User: The target is a bacterial asparaginase.

Target sequence: MKLAVYSMGGTIDKVYFDDLSNYSVGEPQVRAILTQAGVDFDFSVTEVARKDSLYVTKTEREELRWLIAADPCPHVLVTHGTDTMTETAAVLANVPGKTIVLTGAMSPARFASSDAAFNIGCAVGAVWSQPPGVYIAMSGRVFAAGAVRKNRERGRFEAMEPAREDK

Starting antibody Fv, with each chain numbered sequentially: VH: DVKLQESGGGLVQPGGSLKLSCAASGFTFSSYPMSWVRQTPEKRLEWVAYIRAIGDGTYYPDTVKGRFTISRDNAKNTLYLQMNSLKEDTAMYYCARTRFSDDDVYGMDVWGAGTTVTVSS VL: DIQMTQSPSSLSASLGGKVTITCKASQDISKYLAWYQHKPGKGPRLLIHYASKLAPGIPSRFSGSGSGRDYSFSISNLEPEDIATYYCLQMFILPTFGGGTKLEIK

Predicted complex (target, then binder):
């Protein structure tokens, strides 16, 4: 069993370097989290972007889609900033034959109280159990990509009705 | 203004090696992924390698995987293709700038004029 | 791998006329398809990308359409400079080209 992991940066990878909340987005934290968890599968980590998700470009989302589509591995985990995770999920929706789960964190993985390890664990469980498709694993839930939004006031992801097709 | 120029082609025996170069000018080379594409004597075009803009990822079709290595030197604005264990690889080799912007260009938008590799005893 | 079946392999047409070339993909490629012109001694020239979008500087007498697996490319008002070989390319996944169409002007 093999898991292909793609990292797009975001809060999960933030490194704070003073007490005034100055930060940078550092290297992917997912490798350390999976290694510390002692997972029984092989995995690879490809860093596609290292930035706050508000600055991730459509070009970067399209390259990510192409890299995932070109990867022979059918089980894919994407770590991503939470603000625009749903936009990236929408770009990935046309990739056939793969189970793609996006996740991230509301606080940096380096914080003892971080949700990062929990969210990655949920996402790994989903990647092995869900049929081919695109999913977001956040807030203790696994959502189909088109059926979720970020509730910024409550700091969590919530179900929503899928966009209605006319006709 | 935007230009790609391949070099390093030539005649090589089966099992031999050859390294191609592609000099880039007129654009910010380090901002773009790059590809190598070849045209066979039968006039078929075949993609043979892709490299990400900063060089941290490379991709190949099965026909050349393990024998060809794409690399880049962003300080020198130069793309390379190391070809080993040459066999049915006679072709005109092109380098191409690759883009992923469906609002502007999605594809290989700038190509060189090519360099010829001939594998013959 | 996605196979691209391009038709016809060659064609001949008159100046000022119109030609149409087709490509069929072995699976849905979601409009990630481009069309190239290739002349001897030069590199391929991008004409159309994303199935129907003109590349910068390409005249509007070149056009493309299609979706799913089925794509078409047309040249209207043919000029002598249009003598070339034309290729489709999918970039939905690992790039693959059609077999090419050699255009002659009679």
């Amino acid at each position: 069993m093999k898991l292909a992991v793609y990292s797009m940066g975001g809060t999960i990878d933030k490194v704070y370097f003073d007490d005034l909340s100055n930060y940078s987005v550092g290297e992917p934290q997912v490798r350390a989290i999976l290694t510390q968890a002692g997972v029984d599968f092989d995995f690879s980590v490809t860093e596609v972007a290292r930035k706050d998700s508000l600055y991730v470009t459509k070009t970067e989302r399209e390259e990510l889609r192409w890299l995932i589509a070109a990867d022979p591995c059918p089980h894919v985990l994407v770590t991503h900033g939470t603000d625009t995770m749903t936009e990236t999920a929408a770009v990935l929706a046309n990739v056939p034959g793969k189970t793609i789960v996006l996740t991230g964190a509301m606080s940096p993985a380096r914080f003892a109280s971080s949700d990062a390890a929990f969210n990655i664990g949920c996402a790994v469980g989903a990647v092995w159990s869900q049929p081919p498709g695109v999913y977001i694993a956040m807030s203790g839930r696994v959502f189909a990509a088109g059926a979720v939004r970020k509730n910024r006031e409550r700091g969590r992801f919530e179900a929503m009705e899928p966009a209605r097709e006319d006709k | 203004d935007v230009k790609l120029q391949e070099s390093g082609g030539g005649l090589v025996q089966p099992g031999g090696s050859l390294k191609l170069s592609c000099a880039a000018s007129g654009f910010t080379f380090s901002s773009y992924p790059m590809s190598w594409v070849r045209q066979t004597p039968e006039k078929r075009l075949e993609w043979v390698a892709y490299i990400r803009a900063i060089g941290d990822g490379t991709y190949y079709p099965d026909t050349v995987k393990g024998r060809f290595t794409i690399s880049r030197d962003n300080a020198k604005n130069t793309l390379y293709l190391q070809m080993n264990s040459l066999k049915e690889d006679t072709a005109m080799y092109y380098c191409a700038r690759t883009r992923f912007s469906d609002d502007d260009v999605y594809g290989m938008d700038v190509w060189g004029a090519g360099t010829t590799v001939t594998v013959s005893s | 791998d996605i196979q691209m079946t391009q038709s016809p392999s060659s064609l001949s047409a008159s100046l000022g006329g119109k030609v149409t070339i087709t490509c069929k993909a072995s699976q849905d490629i979601s409009k990630y398809l481009a069309w190239y012109q290739h002349k001897p001694g030069k590199g391929p020239r991008l004409l159309i990308h994303y199935a129907s979008k003109l590349a910068p500087g390409i005249p509007s007498r070149f056009s493309g359409s299609g979706s799913g697996r089925d794509y078409s490319f047309s040249i209207s008002n043919l000029e002598p400079e249009d003598i070339a070989t034309y290729y489709c390319l999918q970039m939905f996944i690992l790039p693959t080209f059609g077999g090419g169409t050699k255009l002659e002007i009679k």

Advisor: The structures and changes in binding described here are all predictions, not measurements.

User: What does VH Arg52His do?

Advisor: Predicted affinity decreases. In CDR-H2, VH Arg52 forms a salt bridge with target Glu63 and hydrogen bonds to the backbone of target Glu47 and Val48. Histidine hydrogen bonds to target Val48 and Glu63 but loses the salt bridge. VH Asp56 takes over the bond to target Glu47, bringing two negative charges close. Poorer charge pairing probably explains the loss, and arginine stays.

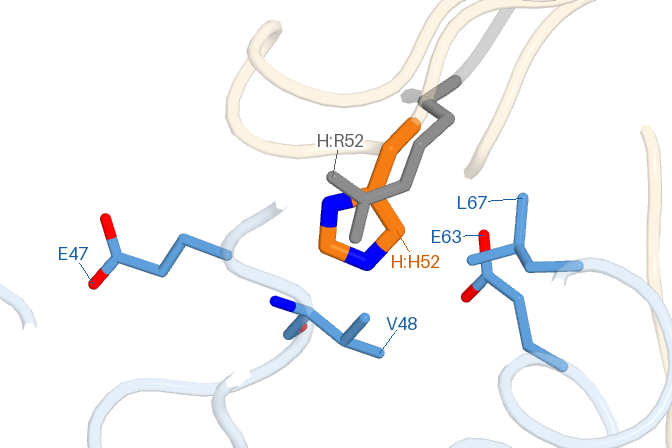
VH Arg52His, with the old side chain gray, the new one orange, and target Glu47, Val48, Glu63 and Leu67 blue. The close-ups each come from a single predicted structure, whose polar contacts are dashed; the text follows the consensus of the predictions, so the two can differ.

User: What about VL Ile93Val?

Advisor: Predicted affinity increases, and this design becomes the running best. Both residues at this CDR-L3 position make a backbone hydrogen bond to target Trp66 and rest against target Ala69. Valine is one carbon smaller, but the unchanged contacts do not explain the gain.

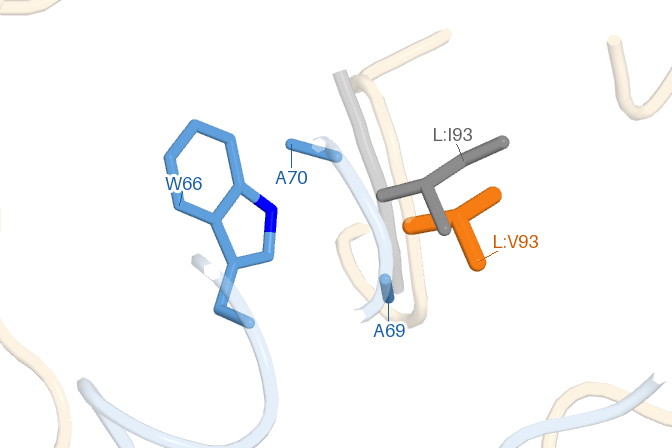
VL Ile93Val beside target Trp66, Ala69 and Ala70.

User: With that valine in place, how does VH Tyr106Asp fare?

Advisor: It decreases predicted affinity. The CDR-H3 tyrosine lies against target Glu62 and hydrogen bonds to target Arg65. Aspartate finds no lasting contact, probably because it is short and shares the glutamate's charge. A new backbone hydrogen bond from VH Phe100 to target Thr59 does not compensate, so tyrosine is kept.

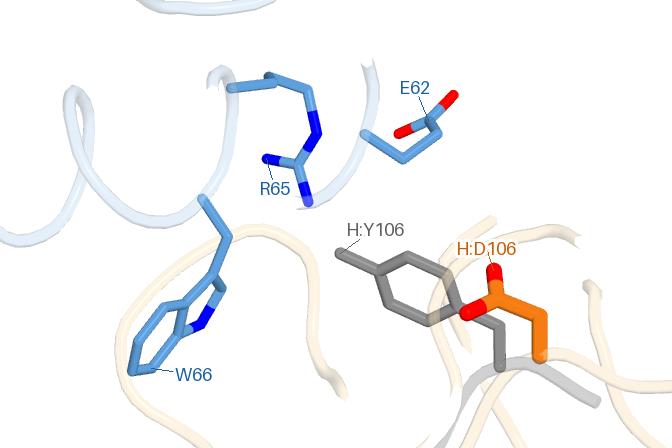
VH Tyr106Asp with target Glu62, Arg65 and Trp66.

User: And VH Phe100Asp?

Advisor: Predicted affinity decreases sharply, and the substitution is dropped. This CDR-H3 phenylalanine covers Glu62, Glu63 and Trp66 on a target helix. The variant cannot be placed reliably, so its contacts are unknown. A plausible cause is trading a broad nonpolar ring for a negative charge beside two glutamates.

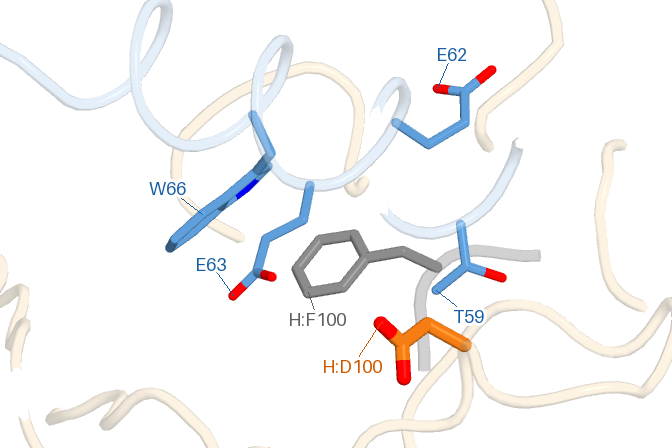
VH Phe100Asp laid onto the earlier design's pose, with target Thr59, Glu62, Glu63 and Trp66.

User: What happens with VL Phe92Leu?

Advisor: There is a decrease in predicted affinity. The CDR-L3 phenylalanine touches target Arg65 and the target loop residues Asn94 and Pro96. Leucine keeps only the backbone hydrogen bond to target Arg65, suggesting that it lacks the ring's reach. VL Tyr32 picks up contact with target Asn94, while VH Asp103 loses its salt bridge to target Lys58. The running best stands.

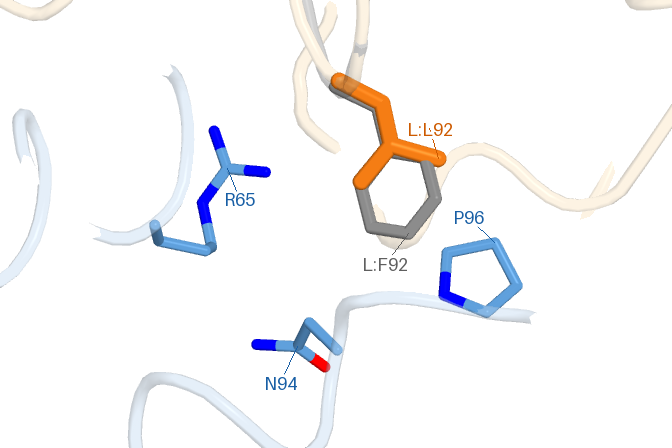
VL Phe92Leu near target Arg65, Asn94 and Pro96.

User: And VL Phe92Tyr?

Advisor: Predicted affinity is about the same. Tyrosine retains the backbone bond to target Arg65 and the contact with target Pro96, though not the packing against target Arg65 and Asn94. Taken with the leucine result, this suggests that an aromatic ring reaching the proline is what counts. Phenylalanine stays.

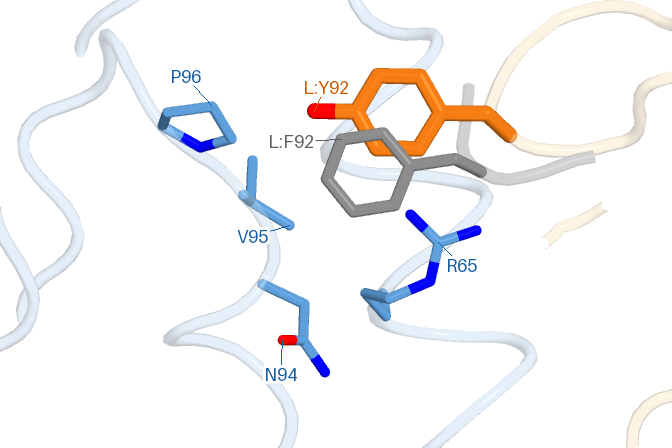
VL Phe92Tyr with target Arg65, Asn94, Val95 and Pro96.

User: How does VH Tyr50Phe compare?

Advisor: It increases predicted affinity and joins VL Val93 in the running best. The CDR-H2 ring still sits against target Trp66, but removing its hydroxyl ends a hydrogen bond to target Glu63. VH Tyr59 gains contact with target Trp66 and Ala70, while VH Arg52 loses its bond to target Val48. The added nonpolar packing may outweigh the lost bonds.

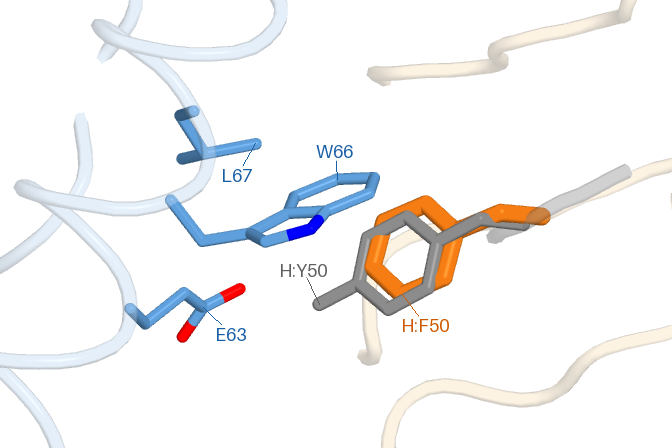
VH Tyr50Phe beside target Glu63, Trp66 and Leu67.

User: What does VH Arg52Tyr do on that background?

Advisor: Predicted affinity decreases greatly. Tyrosine touches target Val48, Glu63 and Leu67 and hydrogen bonds to that glutamate. However, arginine's salt bridge and its bond to the target Glu47 backbone disappear. VL Leu94 also loses target Trp66, although VH Phe50 and VH Tyr59 gain contacts. As with histidine, a neutral hydrogen bond seems a poor replacement for the charge pair, and arginine remains.

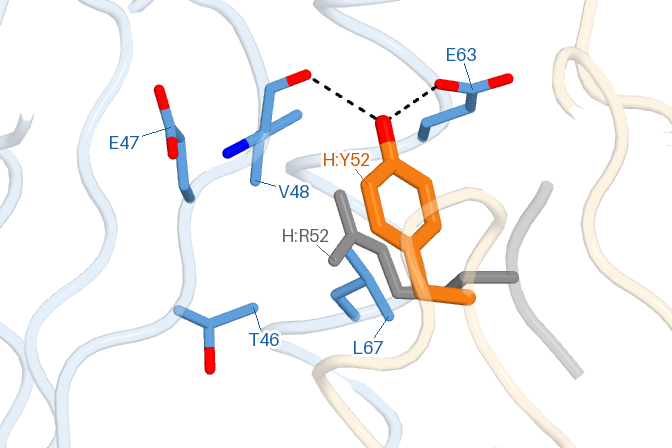
VH Arg52Tyr among target Thr46, Glu47, Val48, Glu63 and Leu67.

User: What about VL Tyr32Trp?

Advisor: This design shows a large decrease in predicted affinity and is set aside. In CDR-L1, both rings lie against target Glu62 and Arg65, but tryptophan lacks tyrosine's hydrogen bond to the glutamate. VL Phe92 stops packing against target Arg65, while VL Pro95 gains contact with target Trp66. The larger ring may crowd its neighbours.

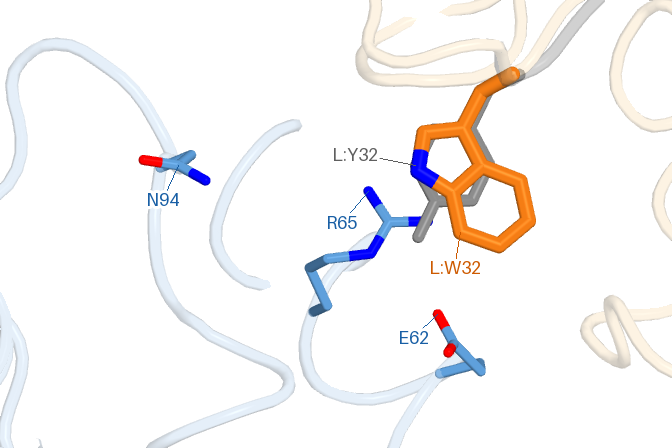
VL Tyr32Trp with target Glu62, Arg65 and Asn94.

User: And VL Met91Leu?

Advisor: Predicted affinity decreases steeply, so methionine stays. Either residue at this CDR-L3 position only grazes target Arg65 and Trp66, leaving the result unexplained by contacts. The flexible, unbranched methionine might support the loop's shape.

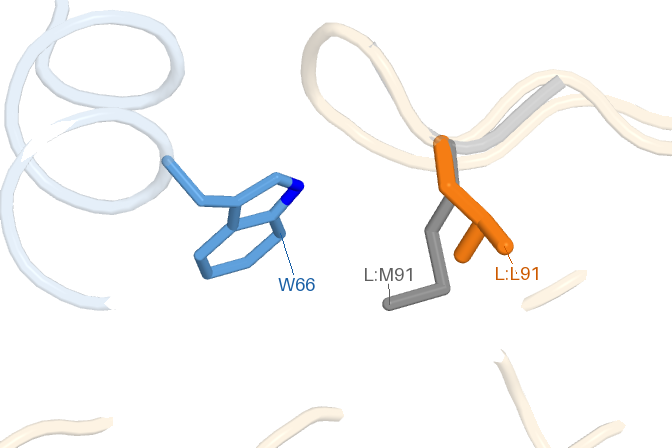
VL Met91Leu near target Trp66.

User: What comes of VL Met91Ile/Val93Trp?

Advisor: Together they decrease predicted affinity, and neither is kept. VL Ile91 has as little target contact as methionine. VL Trp93 preserves the backbone bond to target Trp66 and extends its packing from target Ala69 to Ala70 as well, but VL Phe92 no longer packs against target Arg65. The loss cannot be assigned to either substitution alone.

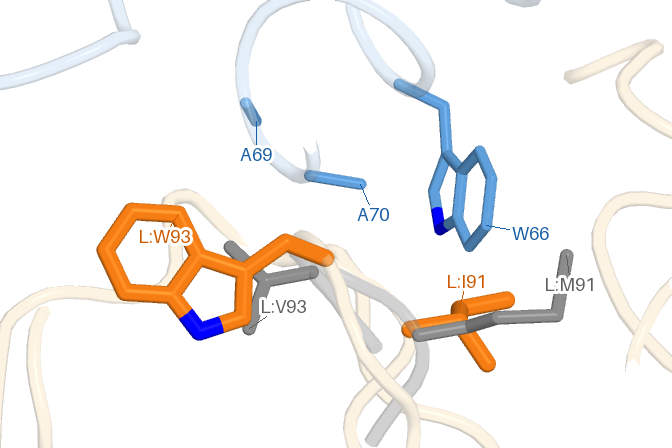
VL Met91Ile/Val93Trp with target Trp66, Ala69 and Ala70.

User: How does VH Phe50Arg fare?

Advisor: It brings a large decrease in predicted affinity. Arginine keeps contact with target Trp66 and adds a salt bridge to target Glu63, and some contacts form elsewhere. Yet VH Arg52 loses target Glu47 and Leu67, and VH Tyr59 loses target Ala70. A second arginine at the same glutamate may disturb the first. Phenylalanine is retained.

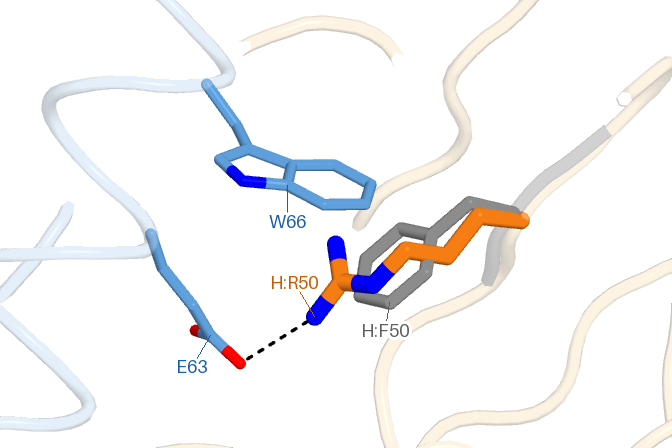
VH Phe50Arg with target Glu63 and Trp66, the old binder laid onto the new pose.

User: What about VH Ser101Asn/VL Leu94Phe?

Advisor: Predicted affinity increases, and both enter the running best. In CDR-H3, serine only brushes target Thr59, whereas asparagine rests against target Lys58. In CDR-L3, phenylalanine meets target Trp66 and Ala70 as leucine does, but offers an aromatic surface. VH Asp102 gains packing and a backbone hydrogen bond with target Glu62, and VH Arg52 regains its bond to target Val48. Meanwhile, VH Tyr59 leaves target Trp66 and Ala70, and VL Tyr32 loses its bond to target Glu62. Either substitution, or both, could drive the gain.

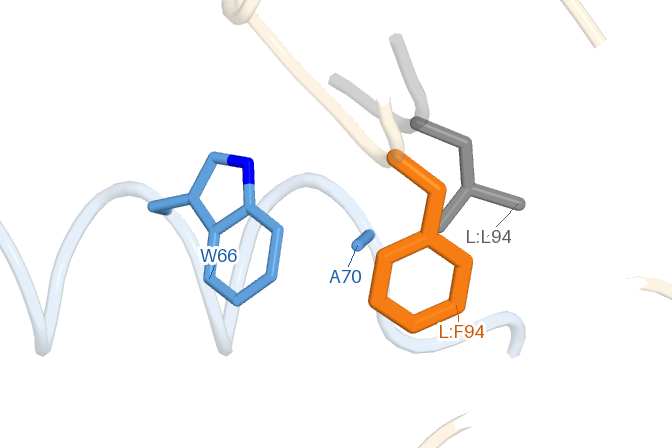
VL Leu94Phe beside target Trp66 and Ala70.

User: And VL Tyr32Phe?

Advisor: Predicted affinity is essentially unchanged, so tyrosine stays. Both rings lean on target Arg65. The hydroxyl no longer bonds to the target in the running best, which probably makes it dispensable here. Alongside the tryptophan result, this points to ring size as the constraint.

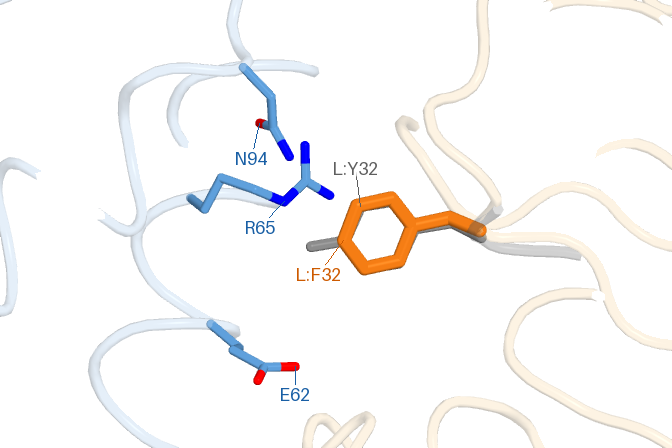
VL Tyr32Phe with target Glu62, Arg65 and Asn94.

User: Which design is best overall?

Advisor: The one carrying VH Tyr50Phe/Ser101Asn and VL Ile93Val/Leu94Phe. Its predicted affinity is far above the starting design's, and its interface is modelled with confidence.

Final sequence: VH: DVKLQESGGGLVQPGGSLKLSCAASGFTFSSYPMSWVRQTPEKRLEWVAFIRAIGDGTYYPDTVKGRFTISRDNAKNTLYLQMNSLKEDTAMYYCARTRFNDDDVYGMDVWGAGTTVTVSS VL: DIQMTQSPSSLSASLGGKVTITCKASQDISKYLAWYQHKPGKGPRLLIHYASKLAPGIPSRFSGSGSGRDYSFSISNLEPEDIATYYCLQMFVFPTFGGGTKLEIK

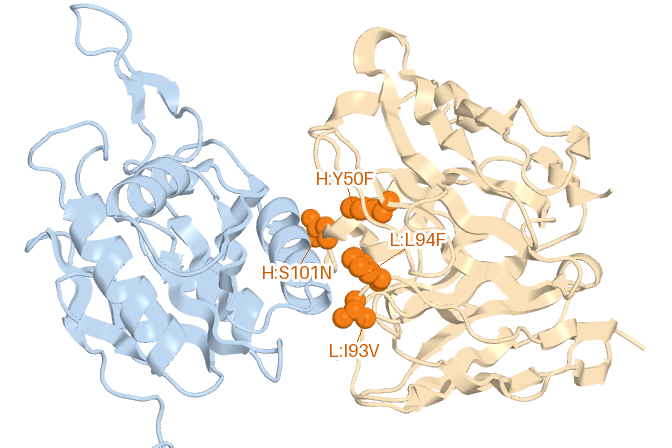
The final complex, with the target pale blue, the binder pale orange, and side chains that differ from the start as orange spheres.

User: What does this target want from a binder?

Advisor: The predictions favor aromatic packing along the target helix around Trp66, bordered by complementary charges. That means phenylalanine at VH 50 and VH 100, tyrosine at VH 106 for target Glu62 and Arg65, and phenylalanine or tyrosine at VL 32 and VL 92. Arginine at VH 52 pairs with target Glu63, while VH Asp102 and VH Asp103, neither of them varied, pair with target Lys58. The predictions also favor methionine at VL 91, the small valine at VL 93, and VH Asn101 together with VL Phe94.

They disfavor aspartate in place of the CDR-H3 rings, removing the charge at VH 52, arginine at VH 50, tryptophan at VL 32, and leucine at VL 91 or VL 92.